The target is a LysM peptidoglycan-binding domain-containing protein from Desulfarculus.

Target sequence: MPTTYTVEKCDDLWSISAKPQIYNDPWLWCLLYNANKDKIKNPNKLKVGTVLTVPRGVSDADKADARKCSMKFPKYMPPKGAKRYCPPK

Starting nanobody, numbered sequentially along the chain: QVQLQESGGGLVQAGGSLRLSCAASGSIGEIILMGWYRQAPGKQRELVAHSLNNGETLYADSVKGRFTISRDNAKNTVYLQMNSLKPEDTAVYYCNAFIYDKRTGYYDYWGQGTQVTVSS

This is the structural model for those sequences.
């Protein structure tokens, strides 16, 4: 289970958290946000190449708190009917 | 391609019940979660409930204890049982599926929406 993740093109915290090797649960994205606040200025816009710490050993209580945290930021919820936009570089 | 087909909306008196259904069809990859959002006039779209592939469920605080999400994996269908309905529950309810496909990555699919109207 990796302890770091390097941000790729078109990533957001929601999709990173959804990856099986990360958390397999998009609602746990606050775990990534809280552990990487020093590297993330805008949670809506991740810089490609940023190395994120991936917290491991997370208790069920900590997961529940992370989901409550994640629900406070609905802008990380899936966009309404729109194709996820990822412009070429 | 994935299509989401919603049903079960309508008009109901306060205190009543409705059951929404949403079936996913097409070239379905791995469904990470399915569930429901709603949007009332002049308000932002908000989460109602999600059923995750890992068996967990998530509810907005405003619907806990009144709404129940369930899933039929064999039919790729999610249901929302809405009990003790209030006028505040009046909204367009949108089915949502978050799906991983190897070729395109993670992608959100949305239904067309179904109107739920709760009269006093």
């Amino acid at each position: 289970m990796p302890t770091t993740y390097t941000v790729e093109k078109c990533d957001d915290l929601w999709s990173i958290s959804a990856k099986p090797q990360i958390y397999n649960d998009p609602w746990l994205w606050c775990l990534l946000y809280n552990a990487n606040k020093d590297k993330i200025k805008n949670p809506n816009k991740l810089k490609v190449g940023t190395v994120l710490t991936v917290p491991r050993g997370v208790s069920d209580a900590d997961k529940a708190d992370a989901r409550k945290c994640s629900m406070k930021f609905p802008k990380y919820m899936p966009p309404k009917g729109a194709k996820r936009y990822c412009p070429p570089k | 391609q994935v299509q989401l087909q919603e049903s079960g909306g309508g008009l109901v008196q306060a205190g009543g019940s409705l059951r929404l259904s949403c079936a996913a069809s097409g070239s379905i990859g791995e469904i990470i979660l399915m569930g429901w959002y709603r949007q009332a006039p002049g308000k932002q779209r908000e989460l109602v409930a999600h059923s995750l592939n890992n068996g967990e469920t998530l509810y907005a605080d405003s619907v806990k204890g009144r709404f129940t999400i369930s899933r039929d994996n064999a039919k790729n269908t999610v249901y929302l049982q809405m009990n003790s309905l209030k006028p505040e529950d009046t909204a367009v309810y949108y089915c949502n599926a978050f799906i991983y496909d190897k070729r395109t990555g993670y992608y959100d699919y949305w239904g067309q929406g179904t109107q739920v109207t709760v009269s006093s």

The structures and binding effects that follow are computed predictions, and none should be taken as a laboratory result.

We begin with two swaps in the binder, H50W and F98D. H50, in CDR2, hydrogen-bonds to and rests against the target's W27, while F98, in CDR3, lies against the target's W14, S15, A18 and P26. Predicted binding is much weaker, and the variant has no reliable bound arrangement. Burying a charge on that largely nonpolar patch is probably costly, though the bulky tryptophan may share the blame. The starting design remains our reference, the best so far.

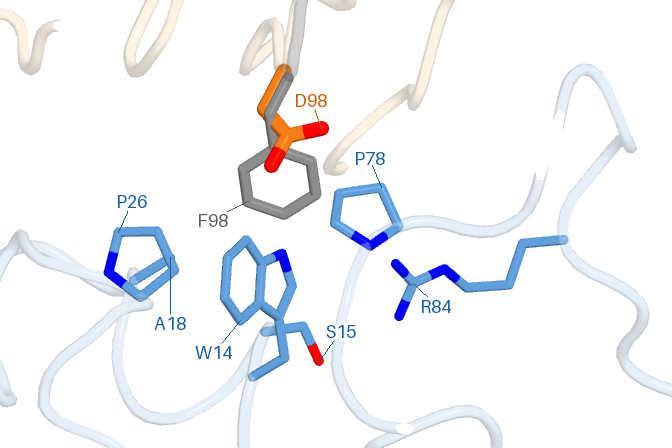
F98D overlaid on the reference pose by target W14, S15, A18 and P26, with the old side chain gray, the new one orange and target residues blue. The close-ups each come from a single predicted structure, whose polar contacts are dashed; a bond that most other predictions lack is treated as absent in the text.

Next comes I32L, in CDR1, where the isoleucine touches the target's P26. The swap is predicted to weaken binding, and the model cannot place the binder with confidence. The two residues are the same size, so branching near the backbone may matter here.

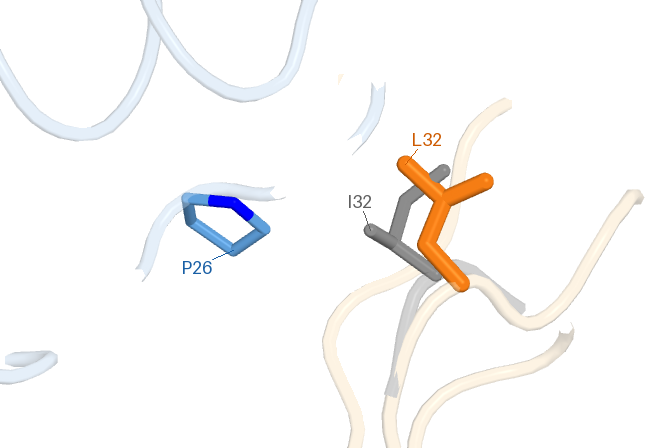
I32L overlaid on the reference pose beside target P26.

Now take Y106N with Y107R, both in CDR3. Y106 covers the target's S15, A18 and K19; Y107 lies along its K83 and R84 and hydrogen-bonds to the K83 backbone. Predicted affinity falls sharply, with no dependable pose. Two rings disappear and a positive charge arrives beside basic target residues, and either could hurt.

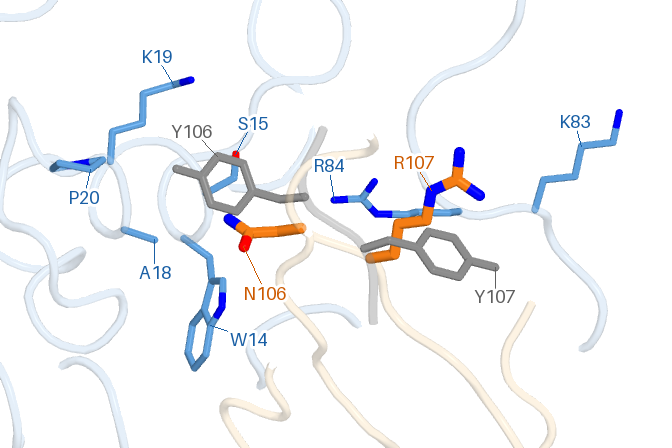
Y106N and Y107R near target S15, A18, K19, K83 and R84.

In CDR2, L52Y replaces a leucine that leans on the target's D25. This is predicted to be very damaging. No convincing complex emerges, perhaps because a tyrosine is too large for the space.

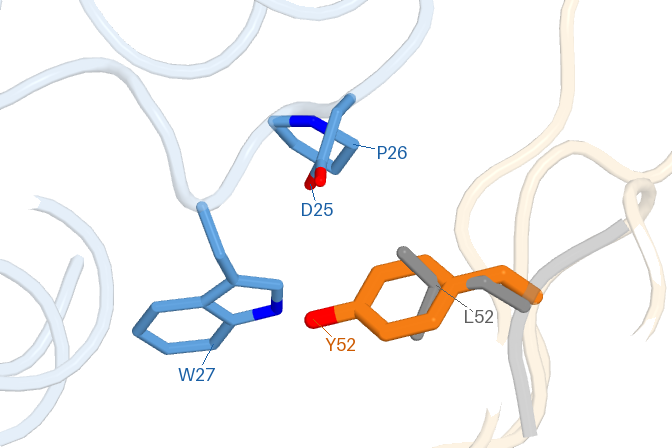
L52Y beside target D25, P26 and W27.

We return to the binder's F98, on the target's W14, S15, A18 and P26, with F98I alone. The predicted effect is negative, and the pose becomes uncertain. Isoleucine is hydrophobic too, but it probably cannot cover the patch as a flat ring does.

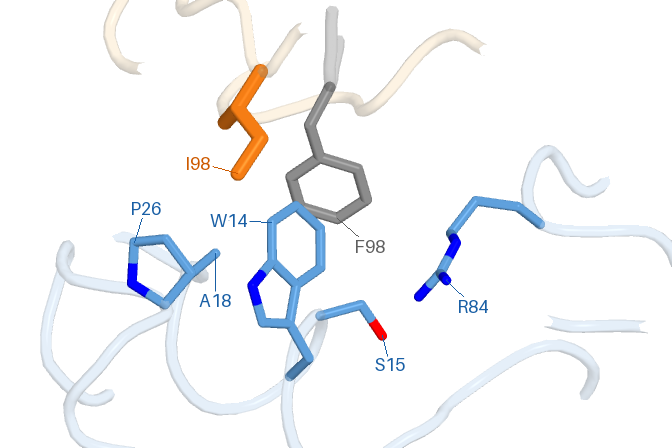
F98I among target W14, S15, A18 and P26.

Consider I32V together with E56R. I32 touches the target's P26, while E56, in CDR2, forms a salt bridge with the target's R67 but sits near its acidic D25. Predicted binding is stronger, and this variant becomes the reference. V32 keeps the P26 contact. R56 now bridges to D25 and lies against R67 despite their shared charge. Elsewhere, the binder's N54 and Y107 gain hydrogen bonds to the target backbone, T104 reaches the target's P88, and Y107 leaves its K83. Pairing with D25 may be the better bargain, but we cannot separate the two swaps.

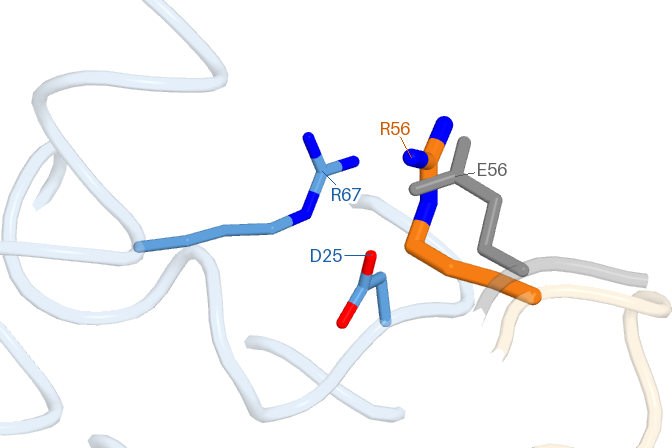
E56R with target D25 and R67.

On this reference we try F98L, where the ring contacts the target's W14, S15 and P26. The swap is predicted to weaken binding greatly, leaving no trustworthy pose. Like the isoleucine result, it suggests that hydrophobicity without the ring is insufficient.

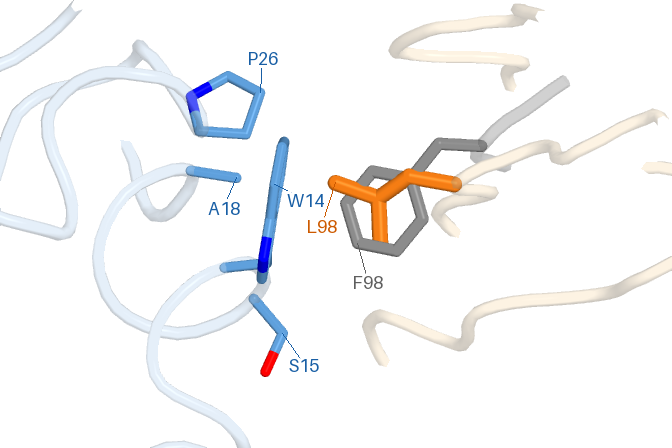
F98L near target W14, S15, A18 and P26.

The next variant combines Y59V and T104Y. Y59, in CDR2, only grazes the target's M71, and T104, in CDR3, rests on its P88. Predicted affinity falls. Both new residues keep those contacts. The binder picks up others with the target's K75 and M77, but loses some with W14, N24 and K19. That trade may be unfavorable, though the contacts give no clear explanation.

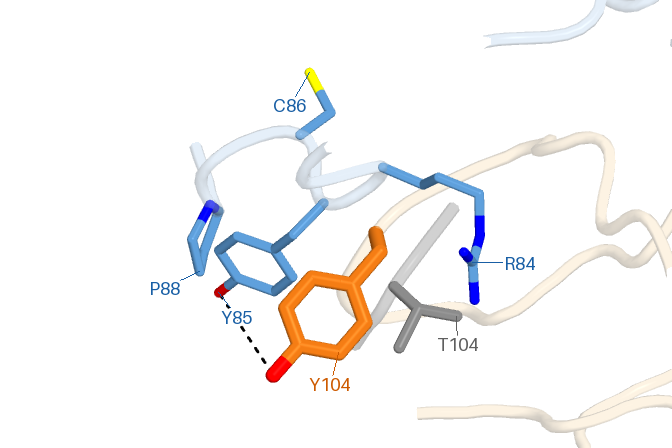
T104Y beside target R84, Y85, C86 and P88.

Now L52F and R56W put two aromatic rings into CDR2. L52 sits against the target's D25 and W27, and R56 bridges to D25 while touching R67. Predicted binding is far weaker, and the binder finds no settled position. Tryptophan cannot make the salt bridge, and phenylalanine may crowd position 52 as tyrosine seemed to.

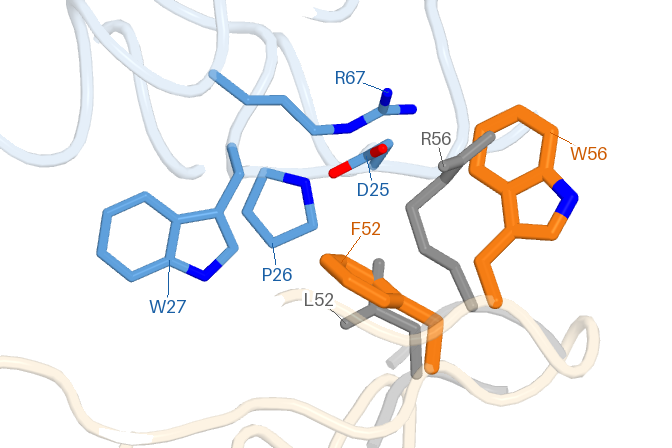
L52F and R56W near target D25, P26, W27 and R67.

Then we have L33F with N54T. L33, in CDR1, touches the target's W14, and N54, in CDR2, hydrogen-bonds to the backbone of the target's N24. The pair is predicted to be advantageous, so both swaps enter the reference. F33 spreads across the target's W14, P26, W27 and K75, whereas T54 has no lasting contact. In the framework, R45 hydrogen-bonds to the target's K75 backbone and Y94 meets its M77, although H50 loses its hydrogen bond to W27 and Y106 leaves K19. The broader packing may outweigh these losses, but neither swap can claim the gain alone.

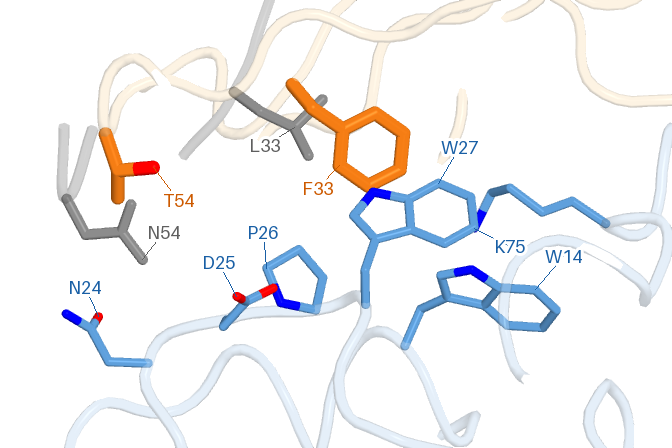
L33F and N54T with target W14, N24, P26, W27 and K75.

E30N changes a CDR1 glutamate that has no persistent contact with the target. The predicted effect is negative. The asparagine makes no steady contact either, so the contacts do not explain this result.

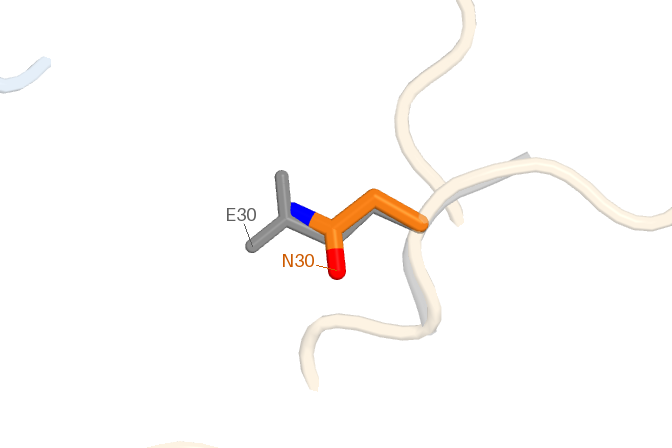
E30N, with no target residue close enough to be drawn.

Next, L52N is paired with Y107R. In the reference, L52 rests on the target's W27 and Y107 on its R84. Predicted affinity drops steeply, and no pose is reliable. Asparagine offers little nonpolar surface to a tryptophan, and arginine may repel R84, so both are plausible causes.

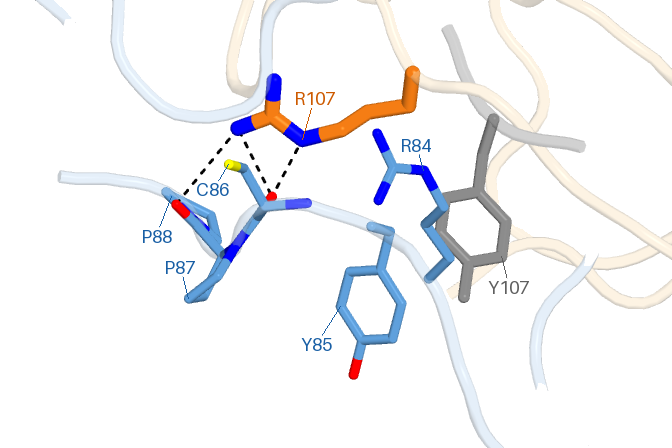
Y107R near target R84, Y85, C86, P87 and P88.

With F33S, we replace the CDR1 ring that spans the target's W14, P26, W27 and K75. This swap is predicted to strengthen binding greatly, and it gives us a new reference. Of those residues, S33 touches only W27. But the binder's L52 now reaches the target's P26, F98 regains A18, and Y106 regains K19. A small side chain probably lets the surrounding loops settle against the target. So a residue can make many contacts and still be a poorer choice than one that leaves room for its neighbors.

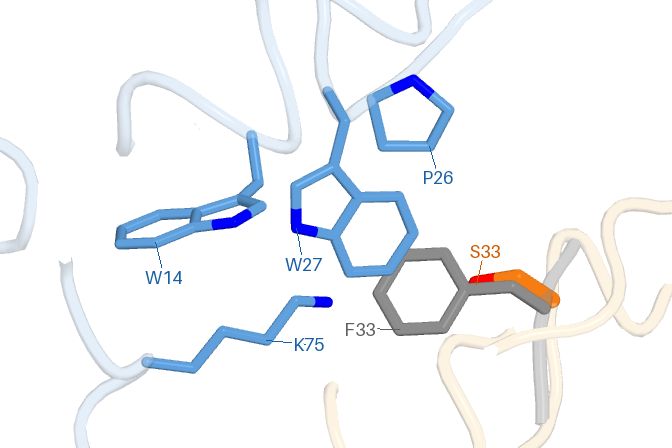
F33S beside target W14, P26, W27 and K75.

Back in CDR3, we combine Y107W and Y109E. Y107 lies on the target's R84, which Y109 just brushes. Predicted binding is much weaker. E109 does form a salt bridge with R84, but W107 moves to the target's P87. The binder's V32 also loses the target's P26, and R103 loses a backbone hydrogen bond to its K89. The new charge pair apparently cannot pay for the rearrangement.

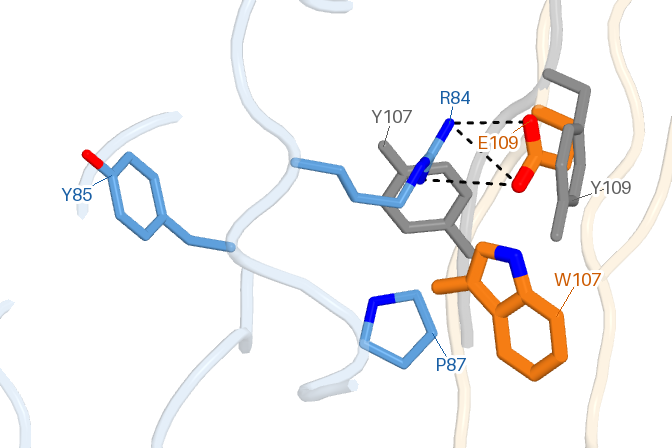
Y107W and Y109E with target R84, Y85 and P87.

Another variant carries T54I and R103N. T54 hardly reaches the target's N24, while R103, in CDR3, makes that backbone-to-backbone hydrogen bond with the target's K89. The pair is predicted to be tolerated, with essentially no change, and we keep the reference. I54 now rests on the target's D25, and N103 only skims its P88. Either these positions matter little, or a gain and a loss cancel.

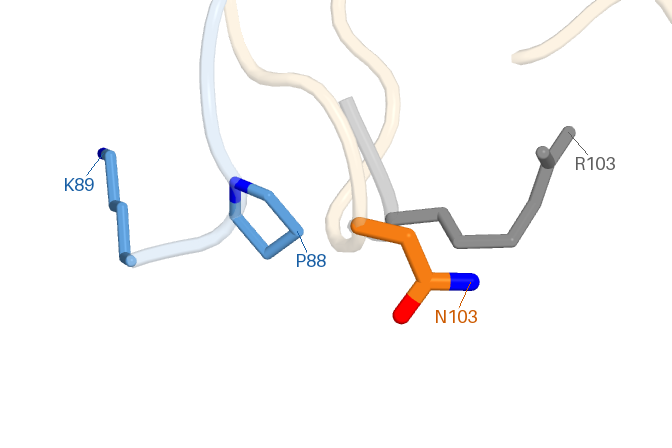
R103N near target P88 and K89.

Now take S33K with D108F. S33 touches the target's W27, and D108, in CDR3, forms a salt bridge with the target's K75 while sitting near its acidic D12. The pair is predicted to be severely damaging, and the complex cannot be modelled with confidence. Lysine puts length and charge where a small residue seems preferred, and phenylalanine removes the salt bridge; either could be responsible.

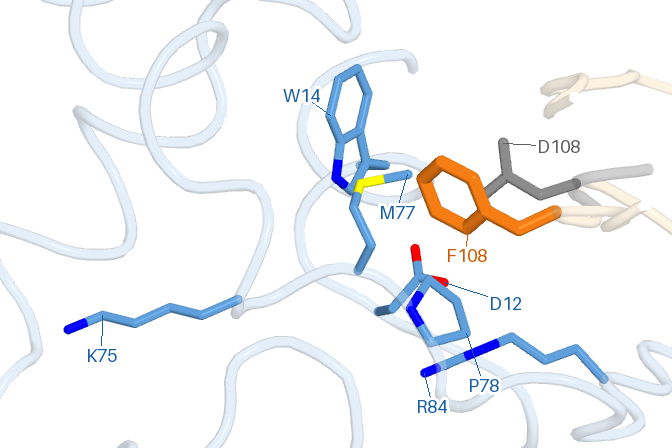
D108F near target D12, W14, K75 and M77.

The best design overall is therefore the F33S variant, which differs from the start by I32V, L33S, N54T and E56R. Its predicted binding is far stronger, and its interface is modelled with confidence.

Final sequence: QVQLQESGGGLVQAGGSLRLSCAASGSIGEIVSMGWYRQAPGKQRELVAHSLNTGRTLYADSVKGRFTISRDNAKNTVYLQMNSLKPEDTAVYYCNAFIYDKRTGYYDYWGQGTQVTVSS

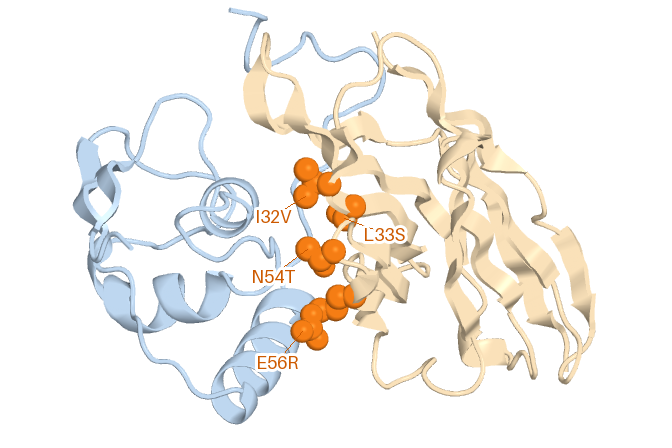
The whole final complex, with the target pale blue, the binder pale orange and the side chains that differ from the start as orange spheres.

So what does this target want? The predictions favor an aromatic ring at binder position 98, over the target's W14, S15, A18 and P26, and compact residues around its P26 and W27: serine at 33, leucine at 52, and valine or isoleucine at 32. With less certainty, because these positions only changed in pairs, they favor H50 against the target's W27, R56 bridging to D25, D108 bridging to K75, and tyrosines at 106 and 107 along K19 and R84. The binder's framework completes the modelled interface, with Y37, R45, Y94 and W110 against the target's stretch from P74 to M77, though none was varied.

The predictions argue against aliphatic replacements at binder position 98, leucine at 32, bulky rings at 52 and, for unclear reasons, asparagine at 30. More tentatively, they disfavor arginine at 107, beside the target's R84, and a long, charged side chain at 33, where leaving room appears to serve the rest of the interface best.